The binding site on this bacterial toxin-antitoxin system protein posed a problem of mixed chemistry. Its strands and loops placed greasy side chains among charges of both signs, so a nanobody had to cover the former without stranding the latter. Nothing was tested at the bench: every structure and every effect on binding was a model's prediction.

Target sequence: MQKDFDKWNNLKKIIHNNEKNIFFHEREIWVCSIGLNVGYEQDGKNDEFIRPVIILSKFNNNIFCGVPLTSKEKNFPFYFSFKFKDGISTAIVSQLKTFDKRRLVRKLGMIAEPDFIKLKNRIKEIVNL

Starting nanobody: QVQLVESGGGLVQAGGSLRLSCAASGITVSTYSMAWYRQDPGKQRALVARITTDGSITYDDSVKGRFTISRDNAKNTVHLQMNSLKPEDTAVYYCNAFDARLFRRYWGQGTQVTVSS

Predicted starting complex, target first:
Amino acid sequence: MQKDFDKWNNLKKIIHNNEKNIFFHEREIWVCSIGLNVGYEQDGKNDEFIRPVIILSKFNNNIFCGVPLTSKEKNFPFYFSFKFKDGISTAIVSQLKTFDKRRLVRKLGMIAEPDFIKLKNRIKEIVNL
Amino acid sequence: QVQLVESGGGLVQAGGSLRLSCAASGITVSTYSMAWYRQDPGKQRALVARITTDGSITYDDSVKGRFTISRDNAKNTVHLQMNSLKPEDTAVYYCNAFDARLFRRYWGQGTQVTVSS
């Protein structure tokens, strides 16, 4: 499986060294630099290796747990669809991951609170909590 | 706001043809990934045909050689030409637009296609 890990590694070094003075909150949806990862783990798209993520949990001012959105439209067991602005977006809850705020590029909006509660309940079920 | 309105469905005998149309407003069809999906009762929507922003086209194996997706940028519409129809093609057909920047989809209300044997 061919991935341009060297291109990502170059960008990763830039991201690591770029201190950000930004604030983020639970329920926000951000464009996030996910990078390239191993095997079936979620990758970012385009030359910036980016993907929207939902901020699931803010651990501190630097670290959060995010749930990436997927471009796939089929309804798999680990997919969660929700209204986002005037359309439908889908999160892949099994790919939740801890990220540093340096990966955040720009805020896209917020998932509505009722859907966020449903998302959290789906995650509890998926991870057997 | 984005609207997708399908038309051209109906009842047709096996071996016949239909041409589905999807009129878009609030988006420009040339800058979105456009697709047709079908839904059988009690099943998930399944991809039938997709045309991406760069013009690449994908078909489900069951319709290759029989269906043709196309985009008319001047009329801001997407079409599905359905030839050599079979009873198995009976379903509700939906137009879909995908915004890759926001990972957001828009759906039409659907149009019924019924193929009688």

Residues are numbered sequentially along each chain, not by an antibody scheme. Each variant was built on, and compared with, the best design so far, called the parent.

## Variant 1

Three changes were made in the nanobody's third binding loop, CDR3: Leu102 to Val, Arg105 to Lys and Tyr106 to Glu. The starting design had no reliable placement on the target, so the old residues had no assignable partners. With these changes, the target was predicted to find the nanobody a looser partner. Its placement remained uncertain, leaving no contacts to explain why.

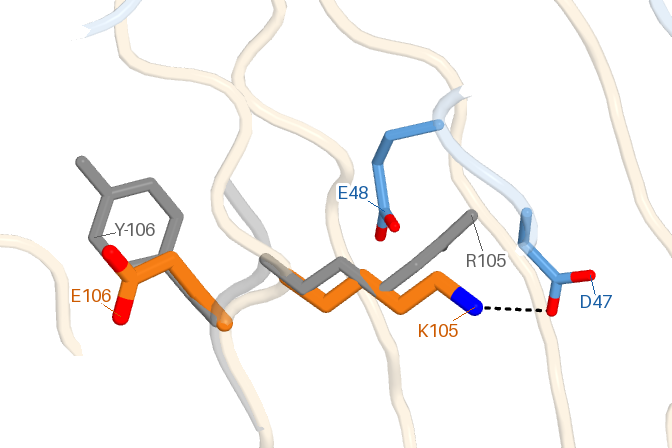
Arg105 to Lys and Tyr106 to Glu near target Asp47 and Glu48, with the old binder laid onto the new pose, old side chains gray, new ones orange and target residues blue. Each close-up shows one of several predicted models, with close polar atoms joined by dashes; some don't hold up in repeat predictions, and the text doesn't count them.

## Variant 2

Leu102 went to Met and Tyr106 to Arg, again without known contacts to lose. This sequence bound more loosely in the model. It too lacked a dependable position, so neither change could be blamed individually.

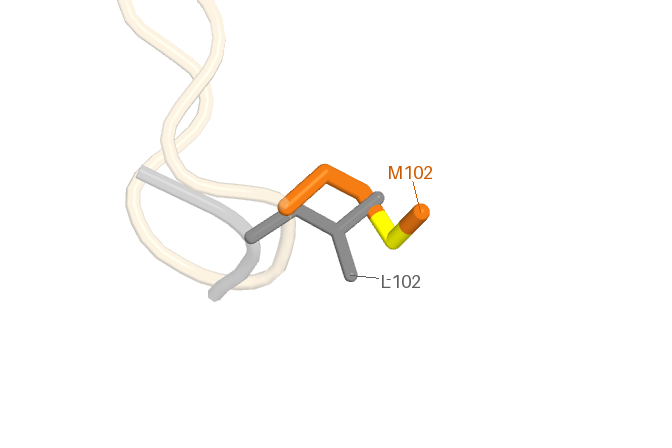
Leu102 to Met, with the old binder laid onto the new pose and no target residue close enough to draw.

## Variant 3

Arg50 to Pro in CDR2 accompanied Leu102 to Gly and Phe103 to His, all at positions without established partners. The computed effect on binding was a reduction, and no clear complex emerged. Proline restricts a backbone and glycine loosens it, but no contacts showed whether either mattered. The starting design remained the parent.

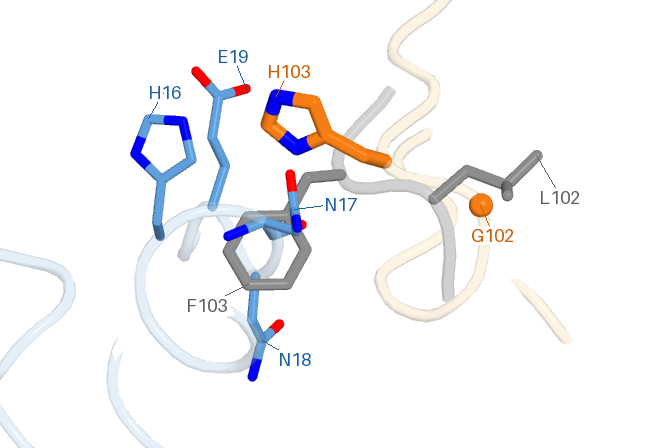
Phe103 to His and Leu102 to Gly near target His16, Asn17, Asn18 and Glu19, with the old binder laid onto the new pose.

## Variant 4

Consider Leu102 to Phe and Phe103 to Tyr, at CDR3 neighbors whose partners were still undefined. Together they greatly improved predicted binding, and this variant became the parent.

A definite complex appeared. Phe102 lay against target Phe84 and Leu108, a hydrophobic patch suited to an aromatic ring. Tyr103 nestled among target Arg51, Pro52, Leu69, Thr70 and Ser71, hydrogen bonded to Arg51, and made a backbone hydrogen bond with target Ser89. The two rings probably anchored the loop, though their contributions were not separated.

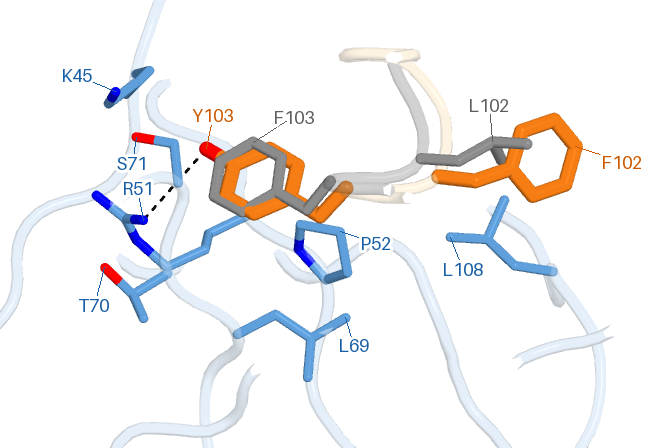
Phe103 to Tyr and Leu102 to Phe among target Arg51, Pro52, Leu69, Thr70, Ser71 and Leu108.

## Variant 5

Asp54 to Gly in CDR2 joined Tyr103 to Phe and Arg104 to Asn. Asp54 had no steady partner, Tyr103 occupied the pocket beside target Arg51, and Arg104 rested on target Phe84 and Gly87, close to the like charge of Lys85. The model said these changes severely weakened the interface. The nanobody could no longer be placed reliably. Losing the tyrosine hydroxyl may have contributed, but so may shortening Arg104.

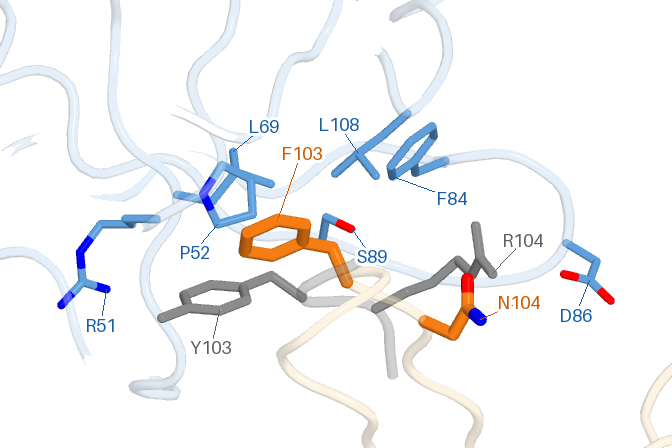
Tyr103 to Phe and Arg104 to Asn, laid onto the parent's pose near target Arg51, Pro52, Leu69, Phe84 and Ser89.

## Variant 6

Asn96, which made no steady target contact, went to Asp, and Phe102, which covered target Phe84 and Leu108, went to His. With both introduced, the predicted complex was far weaker and its arrangement uncertain. Histidine's smaller, polar ring plausibly suited that greasy patch poorly, although the new charge at 96 could also have disturbed the loop.

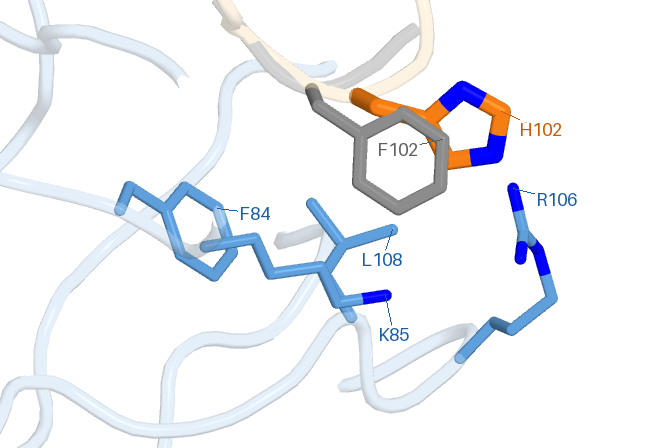
Phe102 to His, laid onto the parent's pose beside target Phe84, Lys85, Arg106 and Leu108.

## Variant 7

Tyr103 to His altered the ring beside target Arg51, while Tyr106 to Met replaced one that touched target Asp86 and Gly87 and hydrogen bonded to Asp86. The target was expected to find this variant a much looser partner. No trustworthy placement survived. Histidine has less reach than tyrosine and methionine has no hydroxyl, so either contact could have suffered.

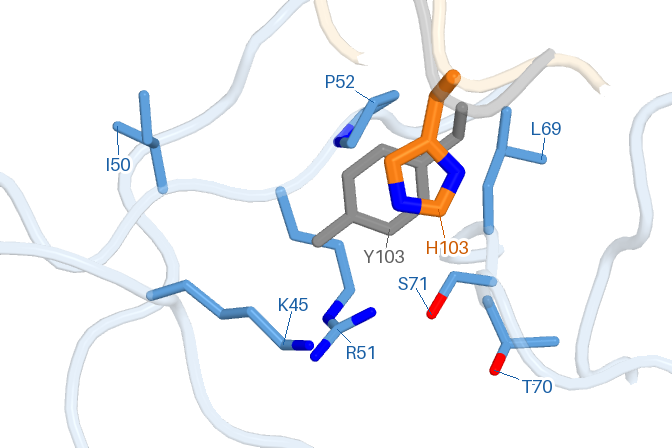
Tyr103 to His with target Arg51, Pro52, Leu69, Thr70 and Ser71.

## Variant 8

Phe98 to Val and Tyr106 to Val replaced CDR3 rings that lay against target Ser71 and against target Asp86 and Gly87, respectively. This sequence was predicted to bind far more loosely, with no settled position. The short valines probably could not span the distances the rings had covered.

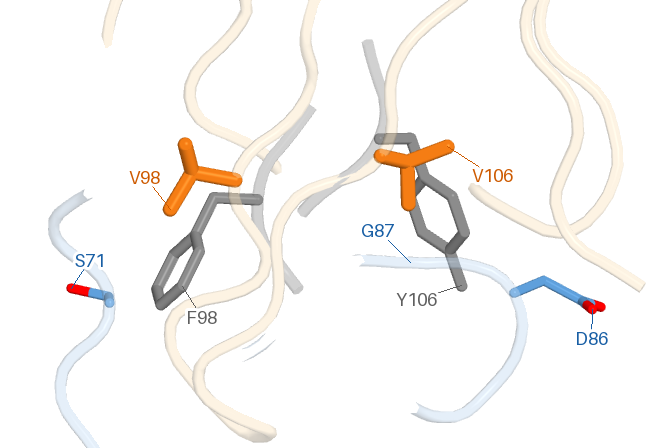
Tyr106 to Val and Phe98 to Val near target Ser71, Asp86 and Gly87.

## Variant 9

Arg104, lying on target Phe84 and Gly87, went to Tyr, and Arg105 went to Ser. Arg105 had formed a salt bridge with target Glu73, a hydrogen bond to the backbone of target Ser71, and a backbone-to-backbone bond with target Ile88. The modelled effect on binding was a large reduction, and the complex became ill-defined. Serine lacks arginine's length and charge, a likely cost, though Tyr104 may have shared the blame.

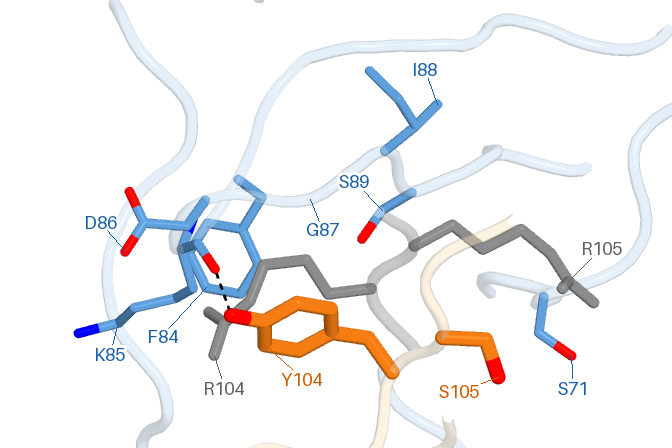
Arg104 to Tyr and Arg105 to Ser near target Ser71, Phe84, Lys85, Gly87 and Ile88.

## Variant 10

Consider Arg101 to Glu, at a CDR3 residue that had only grazed target Pro52 and Leu108. It improved predicted binding and was carried forward into a new parent. Glu101 formed a salt bridge with target Arg106. Because the change came alone, the gain belonged to it, most likely through offering an opposite charge to a basic part of the target.

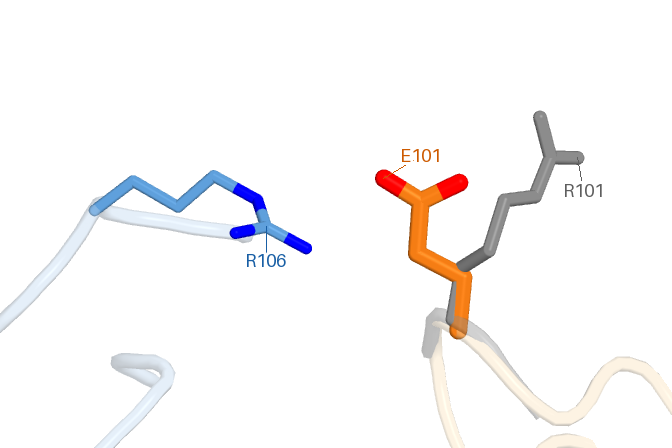
Arg101 to Glu beside target Arg106.

## Variant 11

Arg104 to Ser removed the long side chain that lay on target Phe84 and Gly87 near Lys85. The model said this weakened the interface sharply, leaving no reliable placement. In this parent, arginine's packing or its influence on loop shape apparently outweighed any repulsion from the lysine.

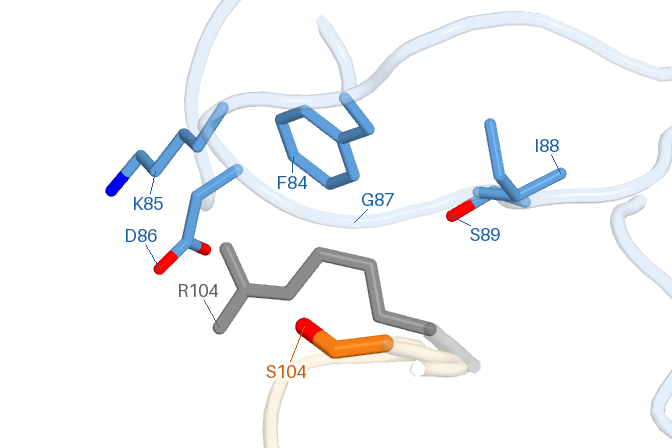
Arg104 to Ser, laid onto the parent's pose near target Phe84, Lys85, Gly87 and Ile88.

## Variant 12

Tyr32 to Asn in CDR1 came with Phe102 to Tyr and Arg105 to His. Tyr32 had no steady partner, Phe102 covered target Phe84 and Leu108, and Arg105 linked target Ser71, Glu73 and Ile88. With these changes introduced, the computed complex was weaker.

Asn32 stayed out of steady contact, and Tyr102 kept the ring's partners while adding target Lys85. His105, however, only brushed target Ser71. The lost salt bridge and hydrogen bonds at 105 were the likeliest cause.

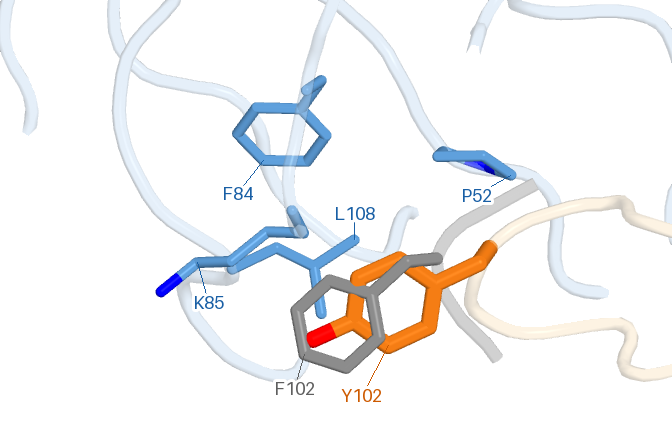
Phe102 to Tyr among target Pro52, Phe84, Lys85 and Leu108.

## Variant 13

Tyr32 to Asn and Arg104 to Ser were combined with Asp99 to His in CDR3. Of the old residues, only Arg104 steadily touched the target, at Phe84 and Gly87 near Lys85. The target was predicted to find this variant a tighter partner, and all three changes passed into the new parent.

Asn32 and His99 made no steady contacts, and Ser104 lightly touched target Phe84, Lys85, Ile88 and Ser89. Elsewhere, the nanobody's Val2 met target Asp86, its Arg50 gained a salt bridge with target Glu73, and its Glu101 settled against target Leu108, while its Tyr106 lost the hydrogen bond to Asp86. Ser104 alone had been very costly, so its effect depended on its companions. They may have reshaped the loops, but the contacts did not show how.

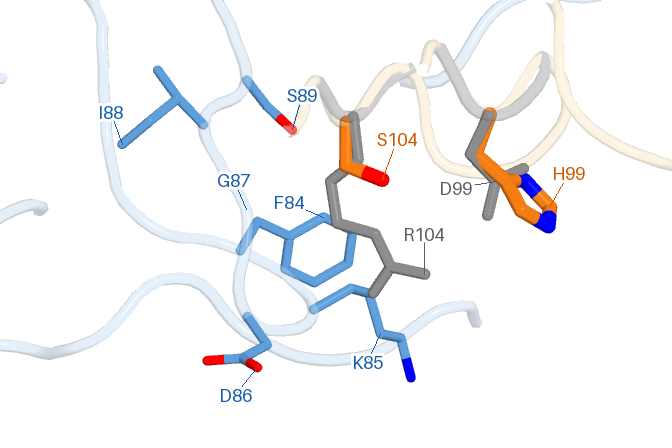
Arg104 to Ser and Asp99 to His, with target Phe84, Lys85, Ile88 and Ser89.

## Variant 14

Tyr103 went to Asp. In this parent, the tyrosine packed against target Arg51, Pro52, Leu69 and Thr70 and kept its backbone bond to Ser89, though it no longer hydrogen bonded to Arg51. The new sequence bound far more loosely in the model and lost its defined position. Even with an arginine nearby, a short, charged side chain was probably a poor substitute for a ring in this partly hydrophobic pocket.

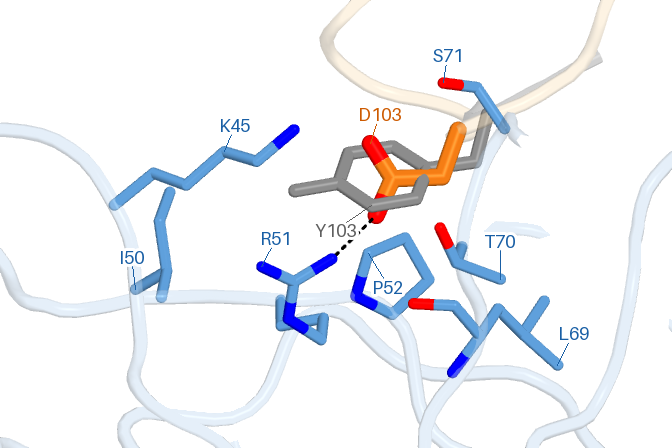
Tyr103 to Asp with target Arg51, Pro52, Leu69 and Thr70.

## Variant 15

Glu101 to Lys, Phe102 to Tyr and Ser104 to Gln were made together. Glu101 had paired with target Arg106 and touched Leu108, Phe102 had covered target Phe84, Lys85 and Leu108, and Ser104 had made only glancing contacts. The predicted effect on binding was a large reduction, with no dependable complex. Restoring a positive charge opposite target Arg106 was a plausible cause, consistent with variant 10, but it was not isolated.

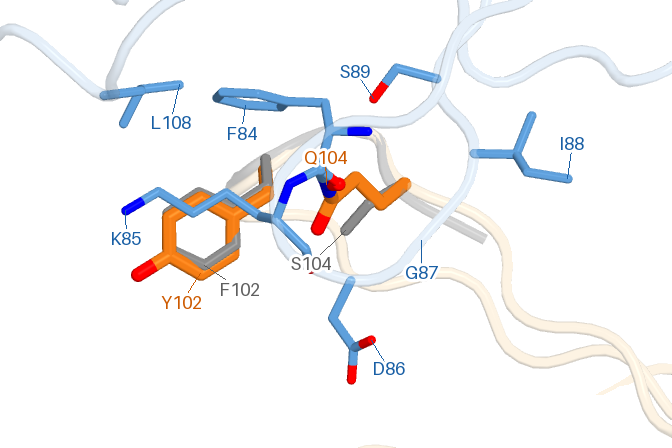
Phe102 to Tyr and Ser104 to Gln near target Phe84, Lys85, Ile88 and Leu108.

## What the target wants

The best design was variant 13, carrying Tyr32 to Asn, Asp99 to His, Arg101 to Glu, Leu102 to Phe, Phe103 to Tyr and Arg104 to Ser. Its predicted binding was far better than the start's, although the interface was modelled with only moderate confidence.

Final nanobody: QVQLVESGGGLVQAGGSLRLSCAASGITVSTNSMAWYRQDPGKQRALVARITTDGSITYDDSVKGRFTISRDNAKNTVHLQMNSLKPEDTAVYYCNAFHAEFYSRYWGQGTQVTVSS

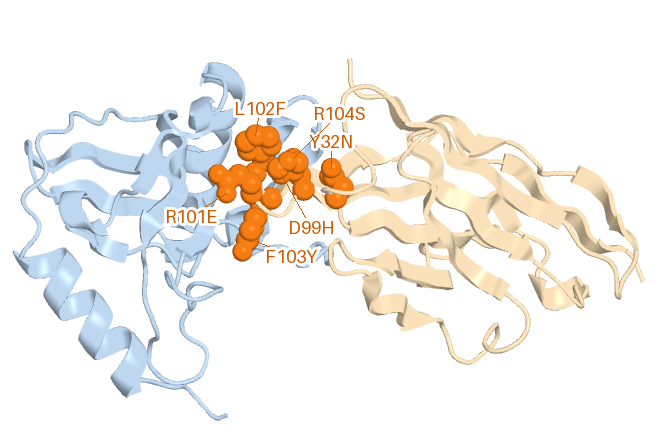
The whole final complex, with the target pale blue, the binder pale orange and side chains that differ from the start as orange spheres.

The predictions favored an interface carried mainly by CDR3: an acid at 101 facing target Arg106, phenylalanine at 102 over target Phe84 and Leu108, and tyrosine at 103 against target Arg51, Pro52, Leu69 and Thr70. They also favored arginine at 105, reaching target Glu73 alongside the nanobody's Tyr37 and Arg50. Rings at 98 and 106 flanked this core, beside target Ser71 and Asp86 respectively.

They argued against a positive charge at 101, a short acid at 103, and shrinking the side chains at 98, 102, 105 or 106, though much of that evidence came from combined changes. Serine at 104 was favored only in the company of Asn32 and His99, so it should not be borrowed on its own.